Researcher: The target is a pyridoxamine 5'-phosphate oxidase N-terminal domain-containing protein from Actinomycetes.

Target sequence: MADDVEAPAPERPGSVGEHLLQDRYGTRERADRFYREQMLDSLTPRMAAFIAVQTQLVVATADPEGRPDVSVRFGEPGFVQMIDRHTLCWPELRGNGVMTTLGNLTTNPWAHLMFLDGDERIGLHVRGETRIVEAEQMAVEHPAVVAVPMSGRPPDRWVVLRLASSYVHCRKHFPRSDAPVEWGTDDVRAKGGDYFGARDTPSAWAPRPPRSRPAG

Starting minibinder: MSKEEILKAFEKVIKKLRKLAKEKNSPSGEFIAEAAEFTKNKKSYNLRQILVILRSLKNFLEEILKS

Co-folded model of the target and the binder:
């Protein structure tokens, strides 16, 4: 009943489909390491710092039948704002009136966000459930967000995302066909490895130590 | 305004925010102050990026002071 929902075992992040492929192709241990070390249910301070300076945001949404849409939002640095380590928001501007992204979110609240930094060759995935909040209500709920000045006309509404997962999109997933190595003399560590500090953050998914369960 | 002057203002705001967030038991304020510290120390950020973050920190500080 409801008690089983409180069990701390969303066993593994990821879809059933990706798990099937991990088993088929023998990558389960590598995937589990990534889930454990890099996939969090909150933002690290480094993730927040990264988001705070982005000027674009790729937003993936889907209708109720799962048909996807991908859109890009542009803004001044800081247009995507963190409310806390589990919650971020961005303004929705008028656009052409079609409102594909907002329409999808009205009937399917899940969004996947992607931030990319071409200079650092790194990105950040953020996925979660959203609410569409009209500007008047946003000023009541989060006055500090609305108080940040942005050029142009004020947004009519905001999307507020509650984080389900965040994870790095790092250069290890790209060919090592290299940009010239002079981009940072000795700063290879700062550009690689655990860019967002996810390993230093308690894992959102960690299997409980195995309890040798009796057969039963 | 020079980058050094902005960074000095940034440091002052971060220190005040961190202190106040701790005094008021505000995990959100402490999280934001730590994020700002990483932003301040990142040499590849330009002045405009730093100023945006400083504005956000000042607004967050005002919000904490009201609570």
């Amino acid at each position: 009943m409801a008690d089983d929902v409180e069990a701390p075992a969303p066993e593994r992040p990821g879809s059933v489909g990706e798990h099937l492929l991990q088993d088929r192709y023998g990558t389960r241990e590598r995937a589990d390491r990534f889930y454990r070390e890099q996939m969090l249910d909150s933002l690290t301070p480094r993730m927040a710092a990264f988001i705070a300076v982005q000027t674009q945001l790729v937003v993936a949404t889907a209708d109720p039948e799962g048909r996807p849409d991908v859109s890009v939002r542009f803004g001044e640095p800081g247009f995507v704002q963190m409310i806390d380590r589990h919650t971020l928001c961005w303004p929705e501007l008028r656009g052409n009136g079609v409102m594909t992204t907002l329409g999808n979110l009205t009937t399917n609240p899940w969004a996947h966000l992607m931030f990319l930094d071409g200079d650092e060759r790194i990105g950040l995935h953020v996925r979660g459930e959203t609410r569409i909040v009209e500007a008047e209500q946003m000023a009541v709920e989060h006055p500090a967000v609305v108080a940040v000045p942005m050029s142009g006309r004020p947004p009519d509404r905001w999307v507020v995302l509650r984080l389900a997962s965040s994870y790095v999109h790092c250069r290890k997933h790209f060919p090592r066909s290299d940009a010239p190595v002079e981009w940072g003399t000795d700063d290879v560590r700062a550009k690689g490895g655990d860019y967002f500090g996810a390993r230093d953050t308690p894992s959102a998914w960690a299997p409980r130590p195995p309890r040798s369960r009796p057969a039963g | 305004m020079s980058k050094e002057e902005i960074l000095k203002a940034f440091e002052k705001v971060i220190k005040k925010l961190r202190k106040l967030a701790k005094e008021k038991n505000s995990p959100s304020g402490e999280f934001i102050a730590e994020a700002a510290e990483f932003t301040k120390n990142k040499k590849s950020y330009n002045l405009r990026q730093i100023l945006v973050i400083l504005r956000s920190l000042k607004n967050f500080l005002e919000e904490i002071l009201k609570s």

Modeller: Every structure and binding effect here is predicted by computer, not measured.

Researcher: In the binder's helix 3, Asn59 rests on target Ala147. What does N59S do?

Modeller: It is predicted to leave stability about unchanged, so the baseline stays. Ser59 hydrogen-bonds to the backbone of target Ala144, perhaps merely trading one contact for another.

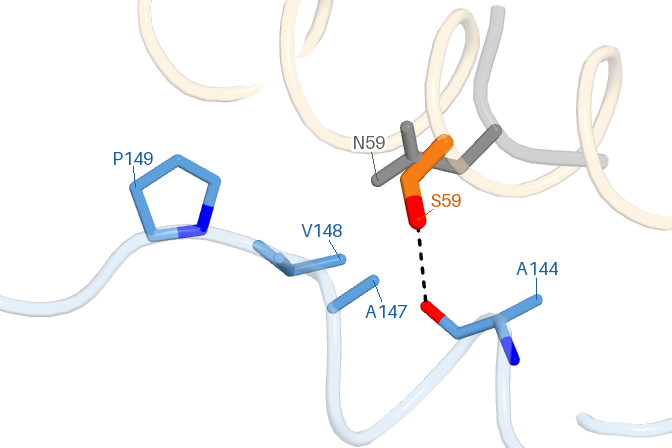
N59S near target Ala144 and Ala147, with the old side chain gray, the new one orange and target residues blue. In every panel, a dashed line is a polar contact in that particular model; the text counts only contacts that most of the models share.

Researcher: And E34V+I53R+R55M+E63K? Glu34, in helix 2, touches target Pro45, while Ile53, Arg55 and Glu63, in helix 3, meet target Val53, Pro149 and Ala144 respectively.

Modeller: This mutant is predicted to destabilize the complex severely. No reliable binding arrangement emerges. A charged arginine may suit target Val53 poorly, but no substitution is tested alone.

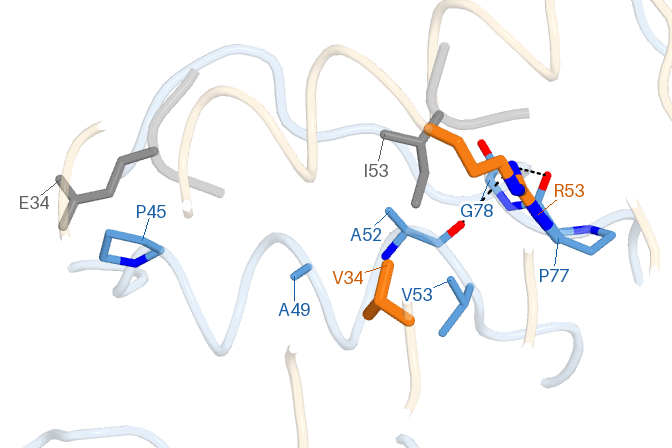
I53R and E34V near target Pro45, Ala52 and Val53.

Researcher: What about A35M+F38Y+Y45F+E63Q? In helix 2, Ala35 touches target Pro45 and Ala48, and Phe38 target Arg46 and Ala49. Loop residue Tyr45 meets target Val53, and Glu63 target Ala144.

Modeller: Together they are predicted to stabilize the complex, and become the baseline. Met35 and Phe45 both add contact with target Ala49, while Tyr38 and Gln63 keep their partners. Fuller nonpolar coverage of that target helix may explain the gain.

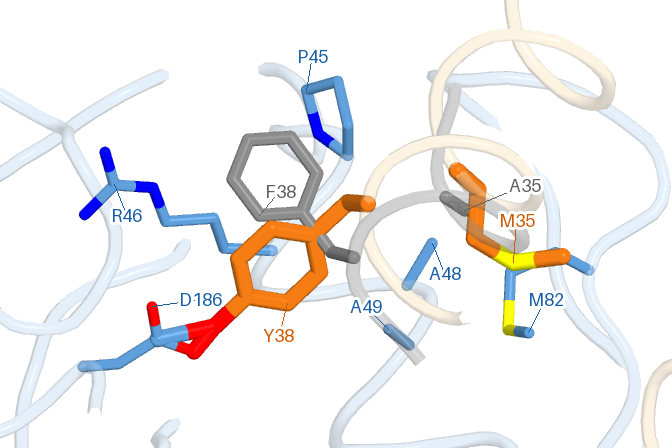
A35M and F38Y beside target Pro45, Arg46, Ala48 and Ala49.

Researcher: How does R48A+Q49E+V52G+Q63S fare, all in helix 3? Arg48 grazes target Pro77, Val52 packs against it, Gln49 meets target Val53, and Gln63 target Ala144.

Modeller: It is predicted to destabilize the complex greatly, leaving the binder's placement uncertain. Shorter side chains may give up packing, and glycine tends to loosen helices.

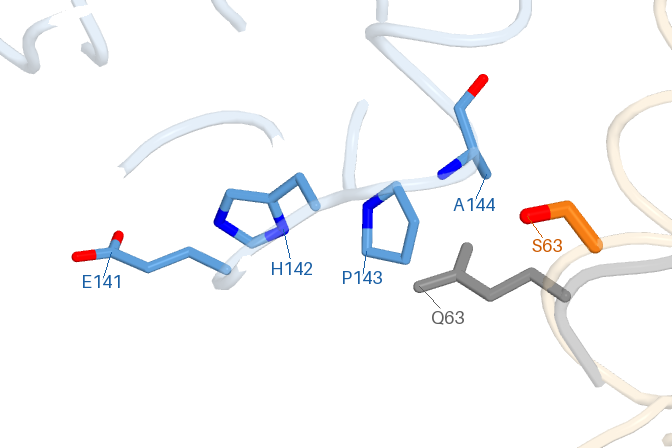
Q63S near target Pro143 and Ala144.

Researcher: Suppose N59S is made on this baseline, where Asn59 only brushes target Ala144 and Val148?

Modeller: Here it is predicted to stabilize the complex, and is kept. Ser59 again bonds to the backbone of target Ala144. Binder Ser28 gains a backbone hydrogen bond to target Ile83, and binder Glu34 a salt bridge to target Arg85, though binder Lys42 loses its bridge to target Glu120. The serine's value seems to depend on its surroundings.

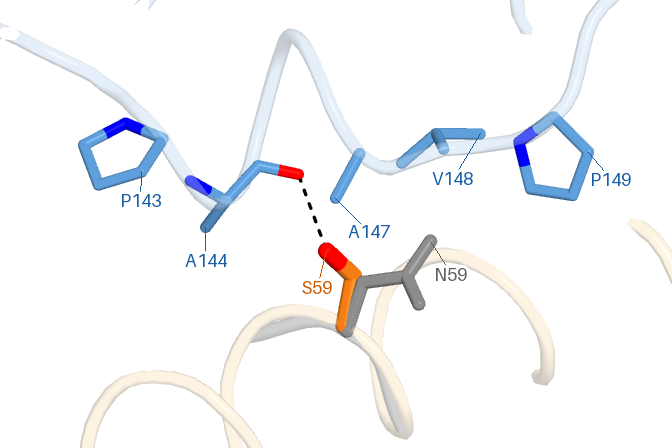
N59S beside target Ala144 and Val148.

Researcher: Take M35F+Y38P. Met35 lies on target Ala48 and Ala49, and Tyr38 on target Arg46 and Ala49.

Modeller: The pair is predicted to destabilize the complex sharply, with no dependable pose. Proline probably disrupts helix 2, and a rigid ring may not fit where methionine did.

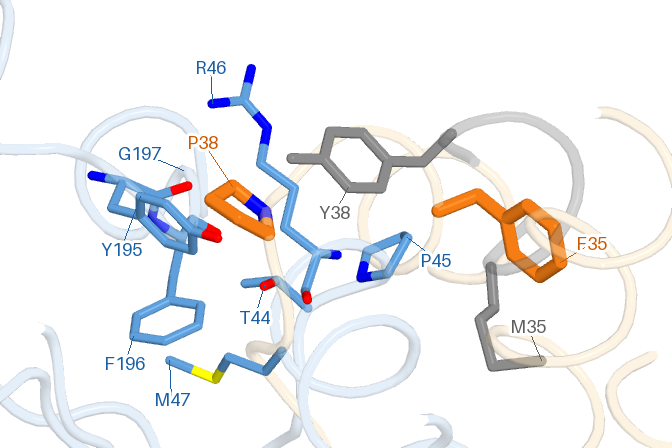
M35F and Y38P, overlaid on the baseline's pose, near target Pro45 and Arg46.

Researcher: What of F31V+I32F, in helix 2? Phe31 spans target Leu43, Thr44, Pro45, Ala48, Met82, Asp84 and Arg85. Ile32 touches target Met82.

Modeller: They are predicted to destabilize the complex heavily. Phe32 still meets target Met82, but Val31 retains only target Pro45, Met82 and Arg85. Valine is probably too small to cover the ring's patch.

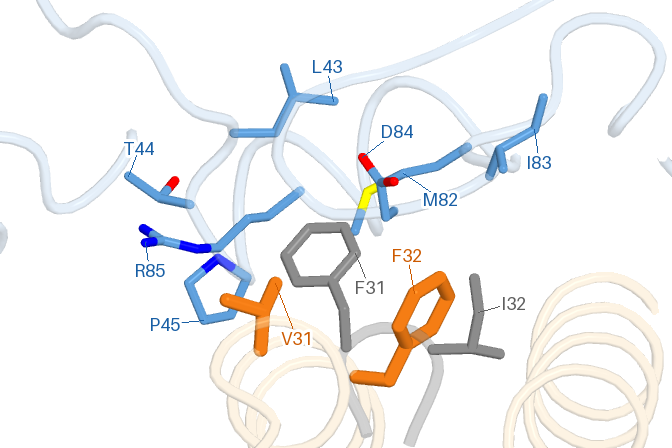
F31V and I32F among target Leu43, Pro45, Met82 and Arg85.

Researcher: And Y38L+I53V+S56A+Q63I? Tyr38 contacts target Arg46 and Ala49. Along helix 3, Ile53 meets target Ala52 and Val53, Ser56 skims target Val148, and Gln63 touches target Pro143 and Ala144.

Modeller: This set is predicted to destabilize the complex markedly. Leu38 adds target Pro45, Ala56 packs against target Val148, and Ile63 keeps its partners. However, binder Val53 has no lasting contact, and binder Phe45 leaves target Ala49. A looser hold on that target helix may outweigh the gains.

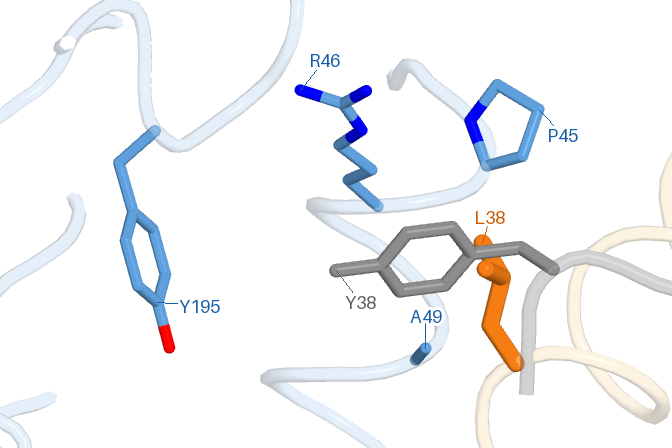
Y38L beside target Pro45, Arg46 and Ala49.

Researcher: How about Q49N+Q63M? Gln49 rests on target Val53, and Gln63 on target Pro143 and Ala144.

Modeller: It is predicted to destabilize the complex substantially. Both new residues keep those partners, so local contacts explain little. Elsewhere, binder Phe45 loses target Ala49, and the polar links to target Ile83 and Arg85 disappear, although the bridge to target Glu120 returns.

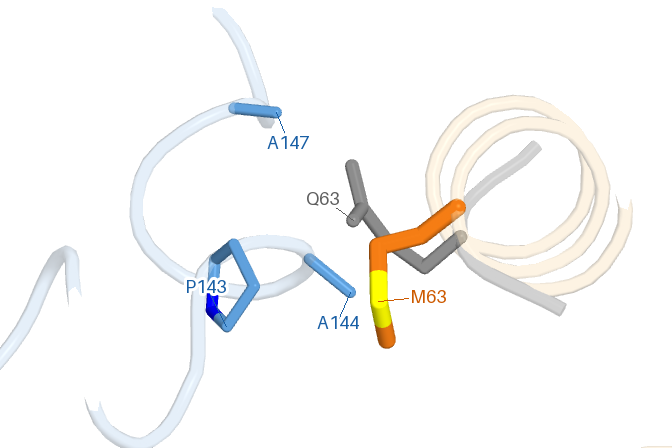
Q63M near target Pro143 and Ala144.

Researcher: Consider F31K+M35R+V52A+F60V. Phe31 covers the patch around target Pro45, Met35 meets target Ala48 and Ala49, Val52 target Pro77, and Phe60, in helix 3, target Ala144.

Modeller: These are predicted to destabilize the complex drastically, and no trustworthy pose remains. Positive charges on a largely nonpolar patch flanked by target arginines are a plausible cause.

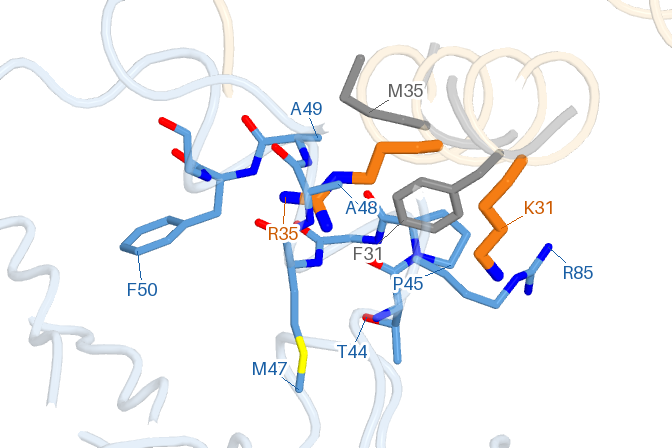
F31K and M35R, overlaid on the baseline's pose, near target Pro45, Ala48 and Arg85.

Researcher: What happens with Y38F+Q49R+V52I+Q63E? Tyr38 touches target Arg46 and Ala49, Gln49 target Val53, Val52 target Pro77, and Gln63 target Pro143 and Ala144.

Modeller: The mutant is predicted to destabilize the complex strongly. Glu63 adds a backbone hydrogen bond to target Ala144, but Phe38 loses target Ala49, and binder Phe45 loses both target Ala49 and Val53. Arg49 and Ile52 keep their partners, though their bulk might displace the nearby loop.

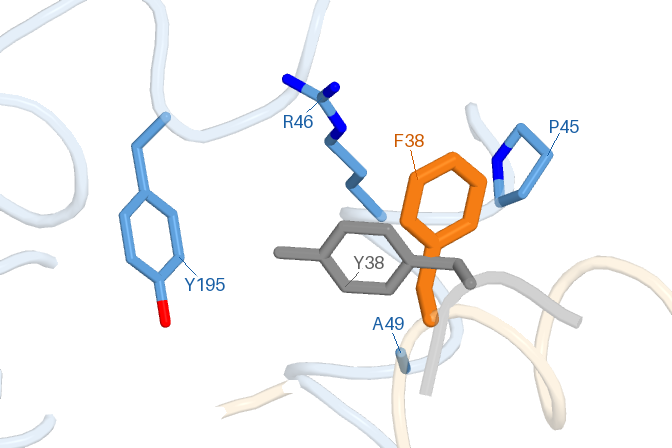
Y38F near target Arg46 and Ala49.

Researcher: And S44Y+Q63L? Ser44, in the loop, hardly reaches target Glu120, while Gln63 sits on target Pro143 and Ala144.

Modeller: They are predicted to destabilize the complex considerably. Tyr44 and Leu63 make much the same contacts, and binder Ser28 loses its bond to target Ile83. That does little to explain so large an effect.

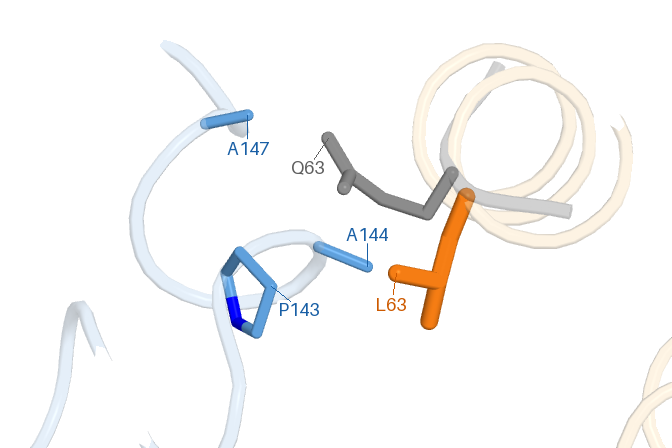
Q63L beside target Pro143 and Ala144.

Researcher: What about V52A+I53V? Binder Val52 leans on target Pro77, and binder Ile53 on target Ala52 and Val53.

Modeller: This pair is predicted to stabilize the complex and is carried forward. Binder Ala52 keeps target Pro77, binder Val53 only grazes its partners, and binder Arg55 gains target Pro149. Smaller side chains may let helix 3 settle differently, but several other contacts vanish, so the reason is unclear. Both substitutions appeared earlier in poorer mutants, whose outcomes cannot be pinned on them.

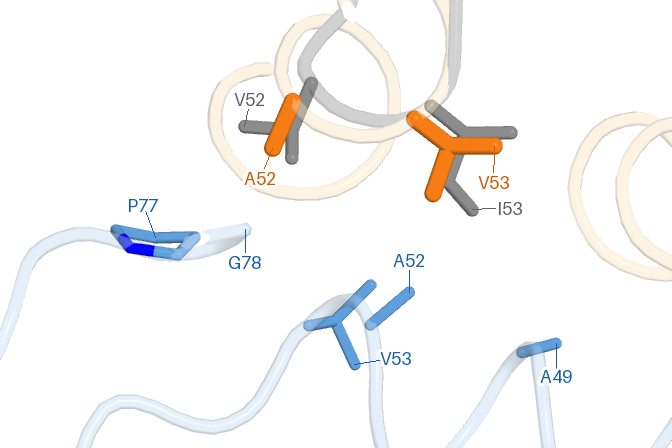
V52A and I53V facing target Ala52, Val53 and Pro77.

Researcher: In the loop, Ser44 now hydrogen-bonds to target Glu120, and Phe45 covers target Ala49 and Val53. What does S44D+F45V do?

Modeller: It is predicted to destabilize the complex. Neither new residue holds a lasting contact. Aspartate probably repels the glutamate, and valine lacks the ring's reach.

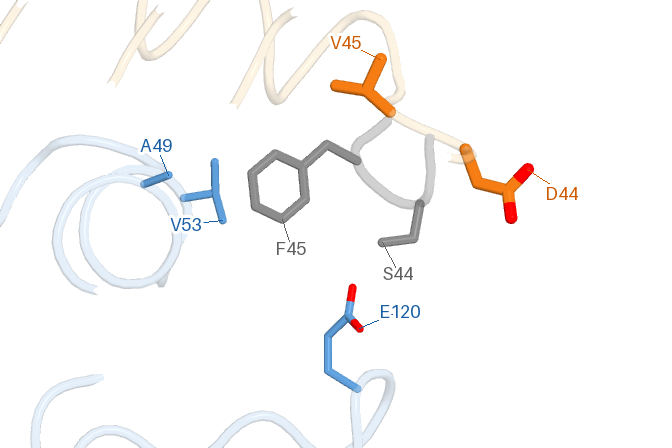
S44D and F45V near target Ala49, Val53 and Glu120.

Researcher: And E34D+M35E? Glu34 touches target Pro45, and Met35 target Ala48 and Ala49.

Modeller: These are predicted to destabilize the complex severely, with no convincing placement. Glu35 would put a charge against nonpolar alanines, and aspartate favors helices less than glutamate does.

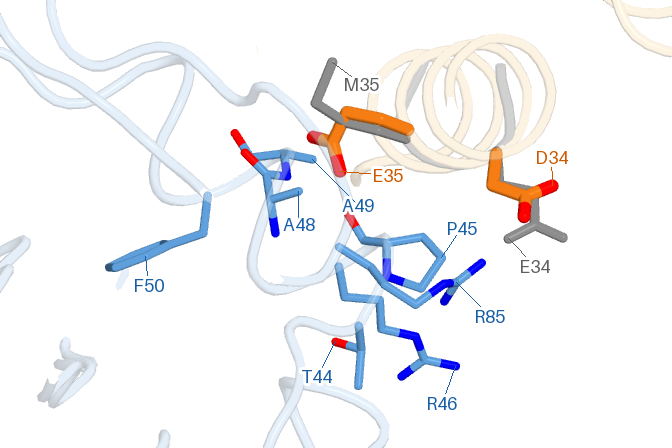
E34D and M35E, overlaid on the baseline's pose, near target Pro45, Ala48 and Ala49.

Researcher: How does I32F+Q63Y fare? Ile32 meets target Met82, and Gln63 target Pro143 and Ala144.

Modeller: It is predicted to stabilize the complex, and becomes the baseline. Phe32 stays on target Met82, Tyr63 extends to target Ala147, and binder Met35 regains target Pro45. Broad rings plausibly cover these nonpolar surfaces better. That also suggests F31V was the liability when paired with I32F.

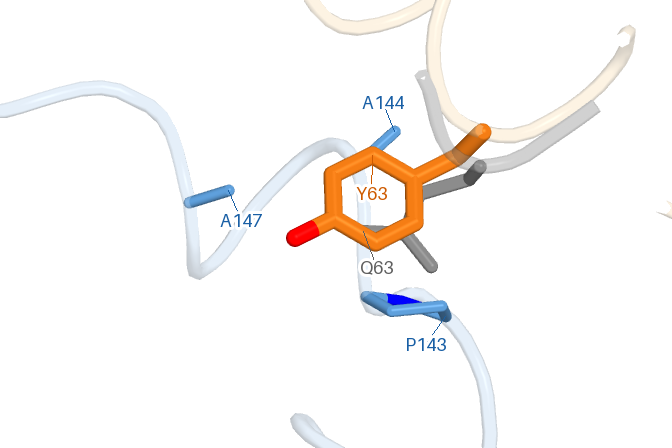
Q63Y against target Pro143, Ala144 and Ala147.

Researcher: Take F31I+F32Y+K43R+S56T. Phe31 covers target Leu43, Thr44, Pro45, Ala48 and Arg85, and Phe32 target Met82. Loop residue Lys43 has no regular partner, and Ser56 brushes target Gln81 and Val148.

Modeller: The combination is predicted to destabilize the complex greatly. Ile31 keeps only target Pro45 and Arg85, Tyr32 stays on target Met82, and Arg43 and Thr56 hold nothing steadily. Binder Ser59 also loses its hydrogen bond. Again, removing the ring at 31 is a likely cause.

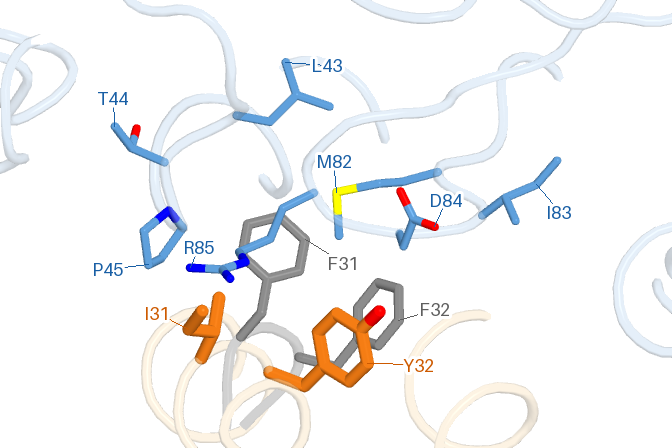
F31I and F32Y among target Leu43, Pro45, Met82 and Arg85.

Researcher: And Q49M+Y63Q? Gln49 touches target Val53, and Tyr63 lies across target Pro143, Ala144 and Ala147.

Modeller: They are predicted to destabilize the complex sharply. Met49 keeps its partner, but Gln63 only skims target Ile83 and Ala144. The binder shifts, and its Ser44 and Phe45 lose their contacts. Tyrosine may have steadied the helix end, though methionine could share the blame.

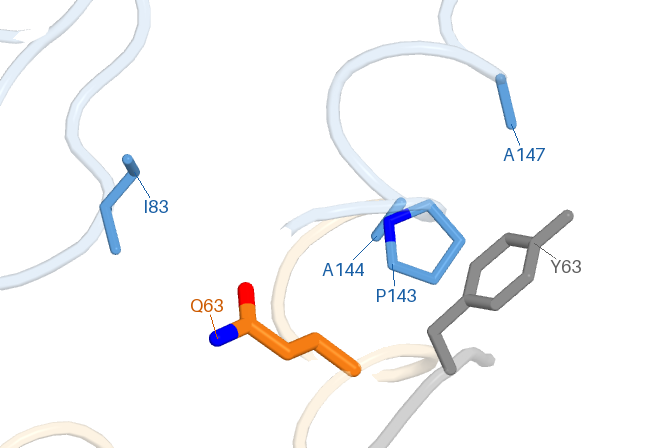
Y63Q near target Ile83, Pro143, Ala144 and Ala147.

Researcher: Which design comes out best?

Modeller: The one carrying I32F+A35M+F38Y+Y45F+V52A+I53V+N59S+E63Y. It is predicted to form a far more stable complex than the start, with a confidently modelled interface.

Final sequence: MSKEEILKAFEKVIKKLRKLAKEKNSPSGEFFAEMAEYTKNKKSFNLRQILAVLRSLKSFLEYILKS

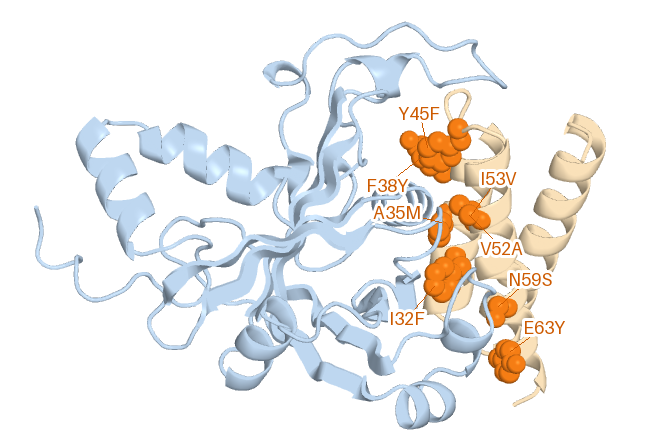
The final complex, with the target pale blue, the binder pale orange and side chains changed from the start as orange spheres.

Researcher: What does this target want from a binder?

Modeller: The predictions favor broad, mostly nonpolar packing. In helix 2, that means Phe31 over the patch around target Pro45, Phe32 on target Met82, and Met35 and Tyr38 along target Pro45 to Ala49. In the loop, they favor Phe45 on target Ala49 and Val53, with Lys42 and Ser44 as polar partners for target Glu120. In helix 3, they favor Gln49 on target Val53, a small Ala52 at target Pro77, Ser59 bonding to the backbone of target Ala144, and Tyr63 across target Pro143, Ala144 and Ala147.

They disfavor smaller side chains at binder positions 31 and 45, charges at 31 and 35, an acid at 44, and proline or glycine within the contacting helices. Most of these lessons come from combined substitutions, so each residue's share remains an inference.